# Shaping a nanobody against the mitochondrial 10 kDa heat shock protein

This site on the mitochondrial 10 kDa heat shock protein from Dikarya poses a problem of mixed chemistry. Hydrophobic residues from strands, loops and a helix lie among charged side chains and backbone groups. A binder must cover the nonpolar patches while giving any polar group it buries a replacement for water.

All structures here come from modelling, and their effects on binding are computed rather than measured.

Target sequence: MSTALKSIKSLAPLLDRVLVQRIKAETRTAAGIYLPESSVKELNEARVLAVGPGGLDKDGKRVSCGVQAGDKVLIPQYGGSPVKVGEEEYTLFRDHDILAKINE

Starting nanobody: QVKLQQSGGGLVQPGGSLRLSCAASESDDYVYLWGWYRQAPGNQRELVATISFNDNIRYADSVKGRFTISRDNAKNTVYLQMNNLEPGDTAVYYCNLRAIYKNGDTEDYWGQGTQVTVSS

In silico complex, binder last:
């Protein structure tokens, strides 16, 4: 019990790691027609759920992550470290691998 | 469904302090972000402060050093301590709880709003 993740909230990113959840594209047209899987693009956008305290520079000084919880971000199509909790899927990225913050 | 009840607003002179509270009627395992927003007449609603489930805190630049966000998970309550208030802080303040689901969609729970007026 104490060693198993019960929710993603038990996971605290270390160093400059950033916990995100990918935003999935709509798979239905306005007319309700389901698109085939081959025509659905994987969405490269995600929500930041949590960030680590930041990495260390060459002098050992803490450098905060470039994104914050709540931000919408552009992530690489591939990469990151997947984390599954039940049916829910999340991804850990290093701060420097996140491509951009999407201003809303 | 989660209902939010705000309290603590009012009229204060410049330099004064107020503490806002926002109590949720129940916990929601998908809520990952707690926040305070404000809206002055003629302006868009703007972020004031947020706190995540792992205590990442974000402040708007205009309130850094004067406002403090905190939460009490046992009471399902988030707080905003506002010190050294300025007339520019006059607005309706809203608390927000944000949930995120497995497809990345968010759901926002909003409080009813509370007026903060800094008279000068």
């Amino acid at each position: 019990m104490s060693t198993a993740l019960k929710s993603i909230k038990s996971l605290a990113p270390l160093l400059d790691r950033v916990l995100v959840q990918r935003i999935k594209a709509e798979t239905r047209t306005a007319a309700g027609i389901y698109l085939p899987e081959s025509s659905v693009k994987e969405l490269n956008e995600a929500r930041v759920l949590a960030v680590g305290p930041g990495g260390l520079d060459k002098d050992g000084k803490r450098v905060s992550c470039g994104v914050q919880a709540g931000d919408k971000v552009l992530i690489p199509q591939y990469g990151g470290s997947p984390v599954k909790v039940g049916e829910e899927e999340y991804t850990l990225f290093r701060d420097h691998d996140i491509l951009a913050k999407i201003n809303e | 469904q989660v209902k939010l009840q705000q309290s603590g607003g009012g009229l204060v002179q410049p330099g004064g302090s107020l503490r806002l509270s926002c109590a949720a009627s129940e916990s929601d395992d998908y809520v990952y972000l707690w926040g305070w927003y404000r809206q002055a007449p003629g302006n868009q609603r703007e972020l004031v402060a947020t706190i995540s489930f792992n205590d990442n805190i974000r402040y708007a630049d205009s309130v850094k050093g004067r406002f403090t966000i905190s939460r009490d998970n046992a009471k399902n309550t988030v707080y905003l301590q506002m010190n050294n208030l300025e007339p520019g802080d006059t607005a309706v303040y809203y608390c927000n709880l944000r949930a995120i689901y497995k497809n990345g969609d968010t759901e926002d729970y909003w409080g009813q709003g509370t007026q903060v007026t800094v008279s000068s």

Numbering is sequential along each chain, not an antibody scheme. Mutations are always in the binder, and each step is compared with the incumbent, the best design so far.

## 1. R58L and Y101L

The modelled interaction gets much weaker, and the starting design stays. Binder Arg58, in CDR2, hydrogen-bonds to target Gln68 and forms a salt bridge with target Asp71, despite lying near the like-charged target Lys101. Leucine can make neither bond. Binder Tyr101, in CDR3, bonds to target Gln21 through its backbone. The variant cannot be placed reliably, so its contacts are unknown.

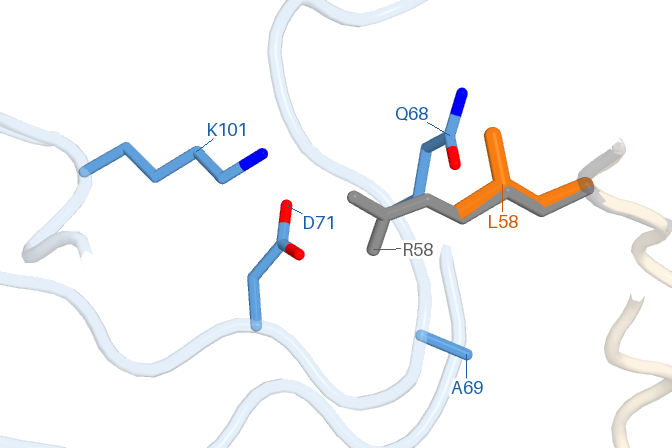
R58L, laid onto the earlier pose, near target Gln68, Asp71 and Lys101, with the old side chain gray, the new one orange and target residues blue. Here and below, any dashes link polar atoms that lie close in one sampled model; the discussion ignores those that don't recur across predictions.

## 2. D29W and L33H

These CDR1 mutations are predicted to be neutral and are not kept. Trp29 only grazes target Lys9, where Asp29 made a backbone hydrogen bond, while His33 rests against target Ala69 as leucine did. The pose shifts, gaining contact with target Ile8 and Tyr90 but losing bonds to target Lys9 and Val51. The exchanges appear to cancel.

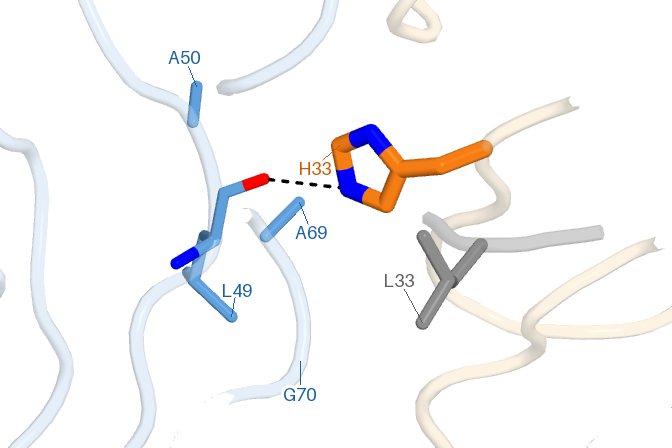
L33H beside target Leu49, Ala69 and Gly70.

## 3. Y32D and F53G

Predicted affinity is lower, and the pair is dropped. In the incumbent, binder Tyr32 covers target Leu49 and Gly70, and binder Phe53 covers target Lys9, Leu49 and Ala50. No dependable pose emerges for the variant, but replacing these rings with a charge and a gap probably leaves the hydrophobic patch poorly covered.

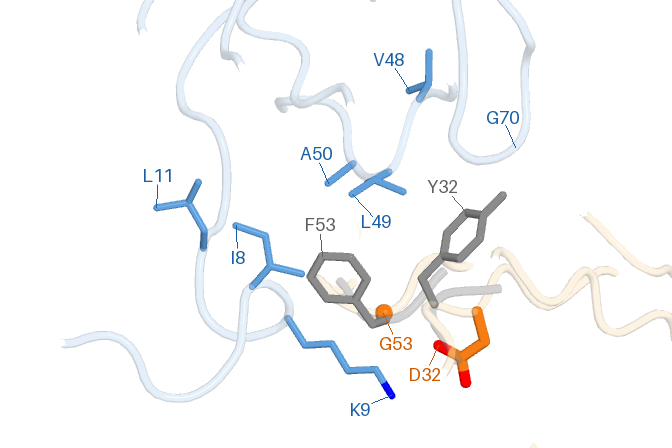
F53G and Y32D around target Lys9, Leu49, Ala50 and Gly70.

## 4. L33N and N56V

The variant is expected to be a stronger binder and becomes the incumbent. In CDR2, Val56 gives up asparagine's hydrogen bond to the target Val51 backbone but lies against target Val51, Gly52 and Pro53, a surface suited to a small nonpolar group. Asn33 keeps little of leucine's contact with target Ala69.

The pose shifts too. Binder Arg58 now bonds to the backbone of target Cys65 and Val67, while CDR1 loses backbone bonds to target Lys9. Either mutation could drive the gain.

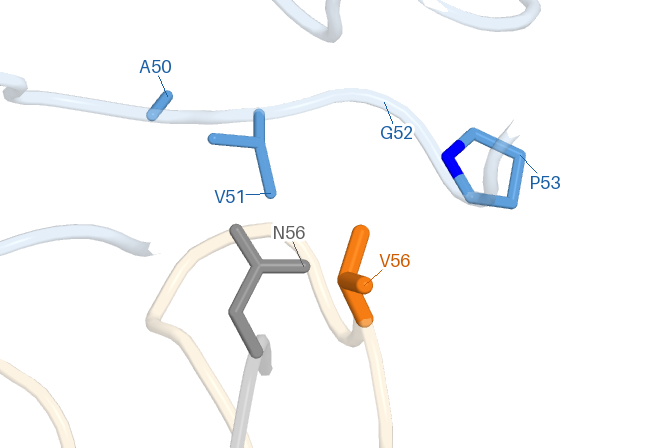
N56V beside target Val51, Gly52 and Pro53.

## 5. V31I and R98K

Though conservative, this pair is predicted to be deleterious and is discarded. Binder Val31 sits against target Ile8, and binder Arg98, in CDR3, against target Gly70. The variant's pose is too uncertain to explain the loss.

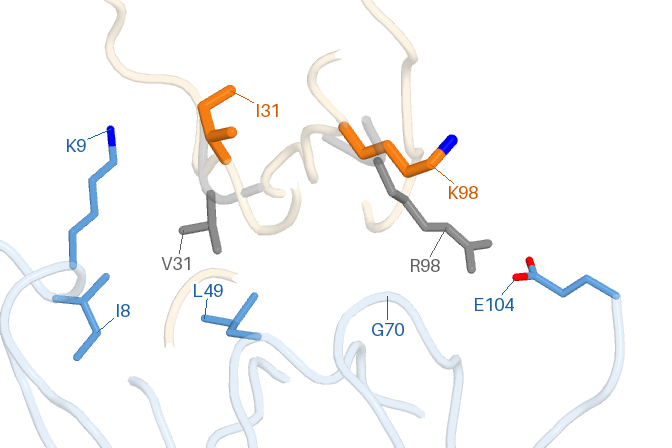
V31I and R98K with target Ile8, Lys9 and Gly70.

## 6. V31L and F53W

The modelled interaction gets stronger, and both mutations are carried forward. Leu31 reaches target Lys9 as well as Ile8. Trp53 loses phenylalanine's contact with target Ile8, but still covers target Lys9 and Ala50 and adds a hydrogen bond to the target Leu49 backbone. An indole plausibly suits this spot because it combines a broad nonpolar face with an NH donor. Binder Arg98 also gains a bond to the target Gly70 backbone.

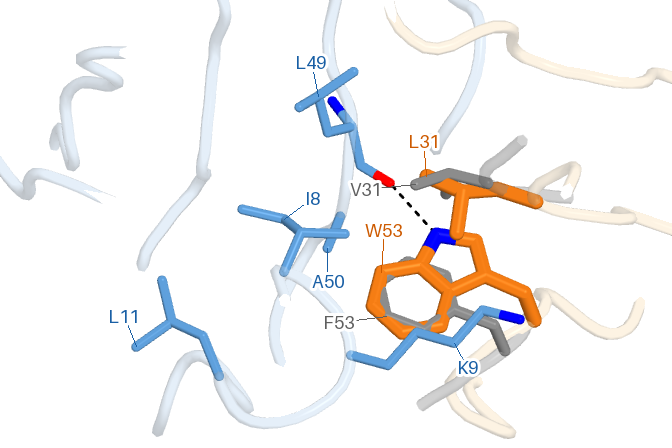
F53W and V31L among target Ile8, Lys9, Leu49 and Ala50.

## 7. Y30E and R58N

Predicted affinity falls, so the incumbent stands. Binder position 30 only brushes target Lys9, whether it is tyrosine or glutamate. Asn58 bonds to target Ser64 but gives up arginine's contact with target Gln68 and its bonds to the Cys65 and Val67 backbone, probably for lack of reach. Binder Arg98 loses its bond to target Gly70.

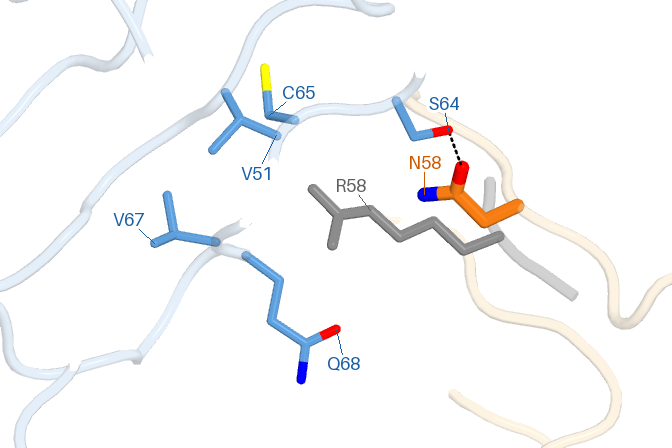
R58N near target Ser64, Cys65, Val67 and Gln68.

## 8. Y30R and I100Y

A much weaker binder is expected, and neither mutation is kept. Binder Ile100, in CDR3, nestles against target Leu49, Ala69 and Gly70, where tyrosine may be too bulky. Arg30 could also be repelled by target Lys9. Without a trustworthy pose, both ideas remain conjecture.

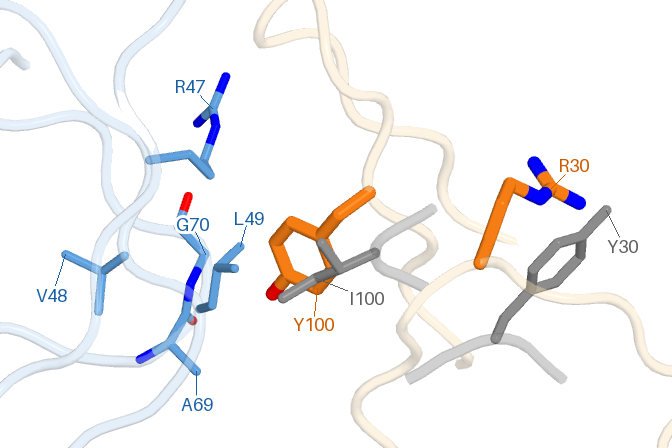
I100Y and Y30R, with target Leu49, Ala69 and Gly70.

## 9. R98K and K102P

This CDR3 pair is predicted to be beneficial and gives a new incumbent. Locally, contacts are lost: Lys98 lacks arginine's bond to the target Gly70 backbone, and Pro102 lacks lysine's backbone bond to target Gln21. In CDR1, however, Asp29 and Leu31 make backbone bonds to target Lys9 and Tyr32 settles against it, although Leu31 loses its packing.

Proline may stiffen CDR3 in a shape that seats the binder better. R98K also appeared in step 5, so its effect cannot be judged apart from its partner and background.

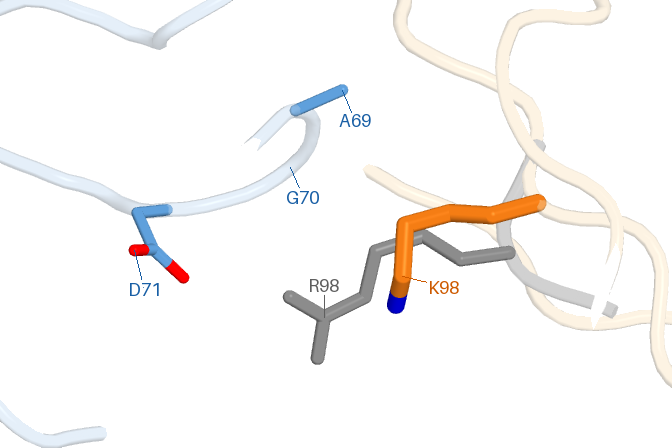
R98K beside target Ala69, Gly70 and Asp71.

## 10. R58N and N103G

Predicted affinity is far lower, and the incumbent stays. Asn58 merely skims target Ser64, forfeiting the bonds to the target Cys65 and Val67 backbone. Binder position 103, in CDR3, is marginal before and after. Binder Leu31 trades its backbone bond to target Lys9 for packing, and binder Tyr32 leaves target Lys9 and Leu49.

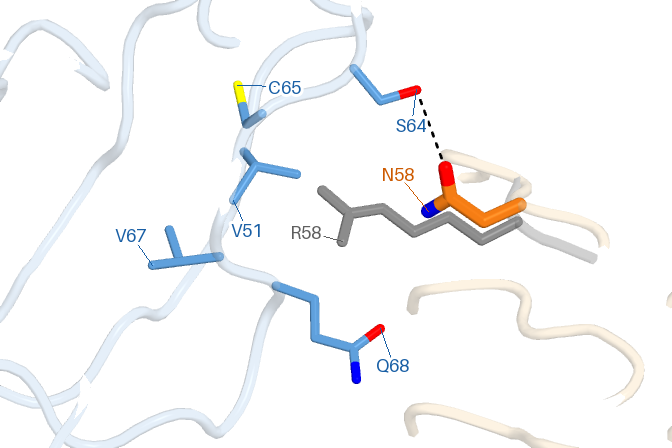
R58N with target Ser64, Cys65 and Val67.

## 11. D28I and N103G

The modelled interaction gets weaker, and the pair is set aside. Binder position 28, in CDR1, hardly meets target Lys9 in either form. Gly103 gains a backbone bond to target Gln21, but binder Leu31 and Tyr32 rearrange much as in step 10. That step's larger loss points to R58N, though D28I clouds the comparison.

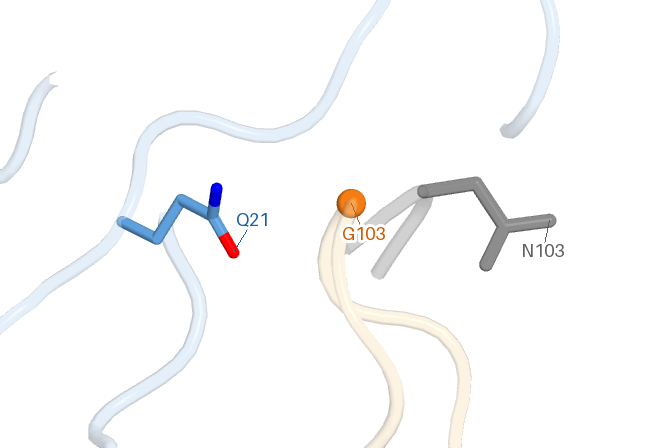
N103G beside target Gln21.

## 12. R58N and A99I

These mutations are predicted to be strongly deleterious and are not adopted. Neither alanine nor isoleucine at CDR3 position 99 stays in contact with the target. Asn58 bonds to target Ser64 instead of the Cys65 and Val67 backbone. A new salt bridge from binder Asp29 to target Lys9 apparently cannot offset this and the loss of binder Tyr32's packing.

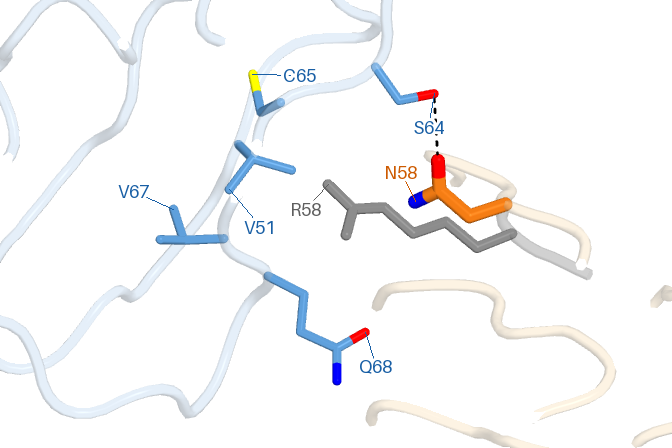
R58N facing target Ser64, Cys65 and Val67.

## 13. Y30E and R58N

Applied to the present incumbent, the pair from step 7 makes the modelled interaction much weaker and is again dropped. Glu30 forms no salt bridge with target Lys9, and Asn58 swaps arginine's bonds for one to target Ser64. This time binder Leu31's backbone bond and Tyr32's packing also go, which may explain the steeper fall.

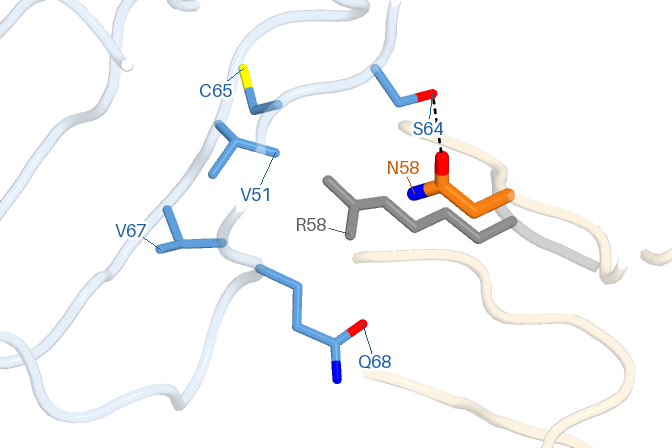
R58N alongside target Ser64, Cys65 and Val67.

## 14. R58K and N103G

The variant is expected to bind far more weakly, leaving the incumbent in place. Lys58 keeps the charge but holds no lasting target contact, and Gly103 only grazes target Gln21. CDR1 also loses its backbone bonds to target Lys9. Charge alone seems insufficient at position 58, where arginine's branched guanidinium can bridge neighbouring backbone carbonyls.

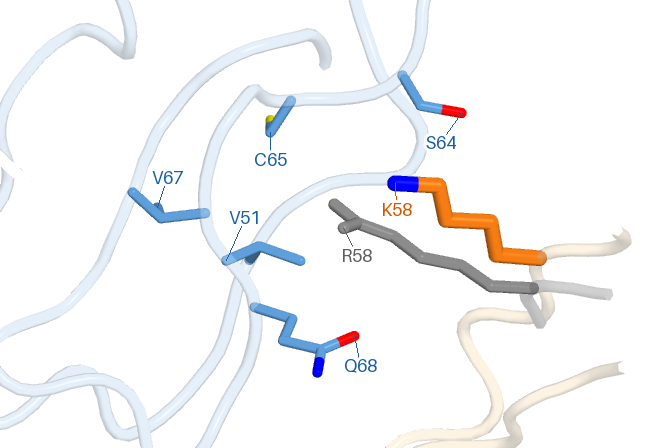
R58K near target Ser64, Cys65 and Val67.

## 15. D28S and P102F

Predicted affinity drops, and the incumbent is retained. Ser28 loses aspartate's faint contact with target Lys9. Phe102 touches more of the target than proline did, leaning on Ile8 and making a backbone bond to Gln21. Yet binder Asp29 and Leu31 lose their bonds to target Lys9, consistent with proline helping indirectly.

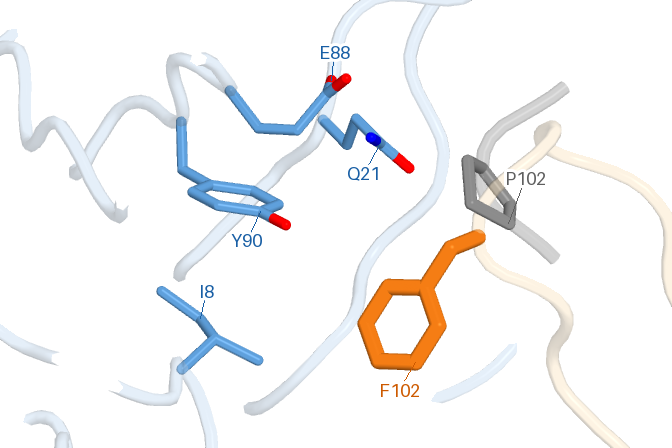
P102F with target Ile8, Gln21 and Glu88.

## 16. L31K and G104E

A large loss of affinity is predicted, so neither is kept. The incumbent uses the backbone at both positions: binder Leu31 bonds to target Lys9, and binder Gly104, in CDR3, to target Arg47. The variant has no reliable pose. Lys31 may repel target Lys9, or glutamate may disfavor a loop shape that glycine allows.

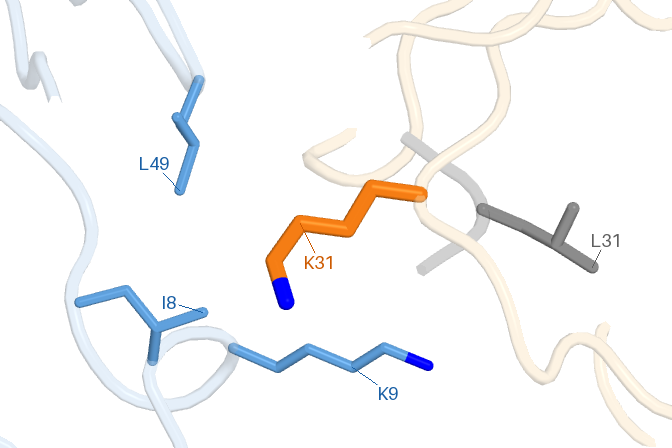
L31K near target Ile8, Lys9 and Leu49.

## 17. L31Q and Y32S

The modelled interaction weakens sharply, and the incumbent stands. Binder Leu31 bonds to target Lys9, while binder Tyr32 lies against target Lys9 and Leu49. The variant's placement is uncertain, but as in step 3, removing the ring probably uncovers nonpolar surface, which polar Gln31 is ill suited to cover.

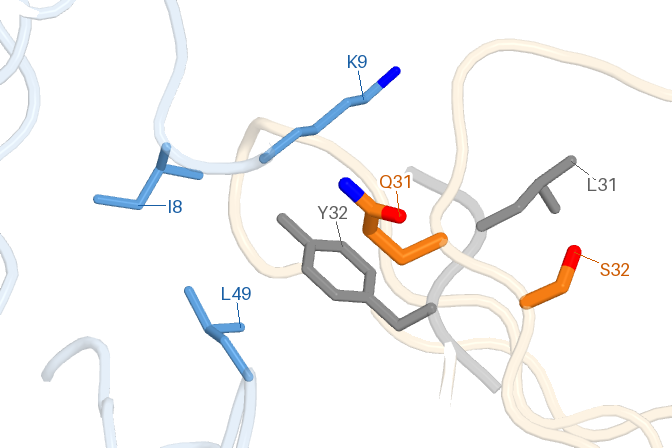
Y32S and L31Q by target Ile8, Lys9 and Leu49.

## 18. L31R and N54K

This pair is predicted to be highly deleterious and is discarded. Binder Asn54, in CDR2, bonds to the target Val51 backbone, a spacing that lysine may overshoot. Arginine replaces binder Leu31, which bonds to the positively charged target Lys9. With no credible pose, the two effects cannot be separated.

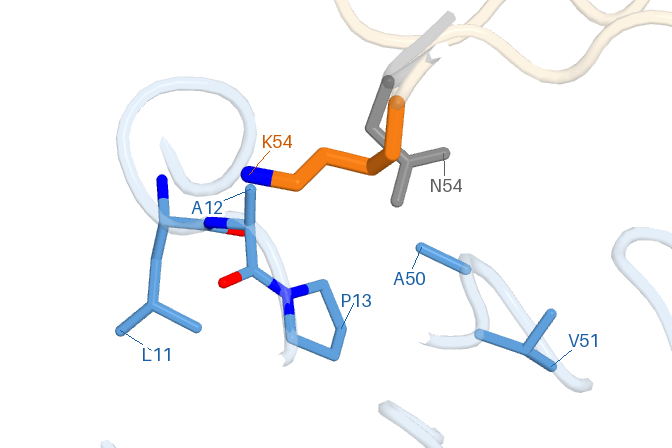
N54K, laid onto the earlier pose, near target Pro13, Ala50 and Val51.

## 19. D29I and T106V

Predicted affinity is much lower, and the incumbent remains. In CDR3, Val106 keeps threonine's contact with target Arg47 and adds Gly70. Ile29, however, drifts from target Lys9, losing aspartate's backbone bond, and binder Leu31's bond and Tyr32's packing go too. The loosened CDR1 is the likelier cause.

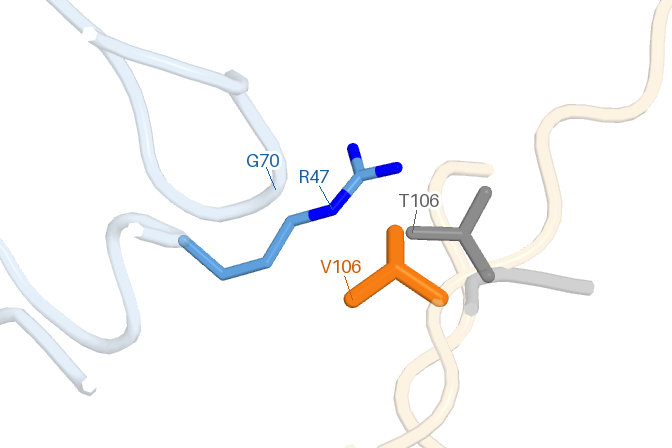
T106V beside target Arg47 and Gly70.

## What this target wants from a binder

The best design comes from step 9 and carries V31L, L33N, F53W, N56V, R98K and K102P. It is expected to be a much stronger binder than the start, and its interface is modelled with moderate confidence.

Final nanobody: QVKLQQSGGGLVQPGGSLRLSCAASESDDYLYNWGWYRQAPGNQRELVATISWNDVIRYADSVKGRFTISRDNAKNTVYLQMNNLEPGDTAVYYCNLKAIYPNGDTEDYWGQGTQVTVSS

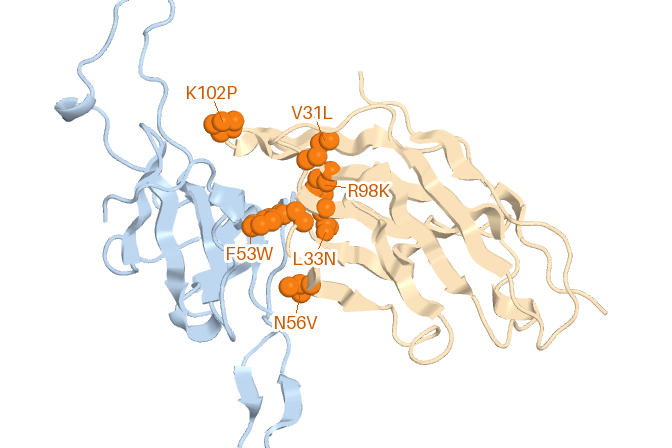
The final complex, with the target pale blue, the binder pale orange and side chains that differ from the start as orange spheres.

The predictions favor nonpolar cover around target Leu49 and the stem of Lys9, supplied by aromatic binder residues Tyr32 and Trp53 and the compact Ile100. Binder Val56 suits the target stretch from Val51 to Pro53, and binder Thr106 rests against target Arg47.

They also favor hydrogen bonds involving backbone. Binder Trp53, Asn54 and Arg58 reach the target's main chain at Leu49, Val51, and Cys65 and Val67, respectively. The binder's own backbone holds target Lys9 through Asp29 and Leu31, and target Arg47 through Gly104, while binder Pro102 may help by shaping CDR3.

Mutations come in pairs throughout, so single-position lessons are inferences. The most consistent is to keep Arg58, since every variant replacing it has lower predicted affinity. The predictions also argue against polar or charged residues at binder position 31, removing the rings at 32 and 53, and adding contacts at the expense of CDR1's hold on target Lys9.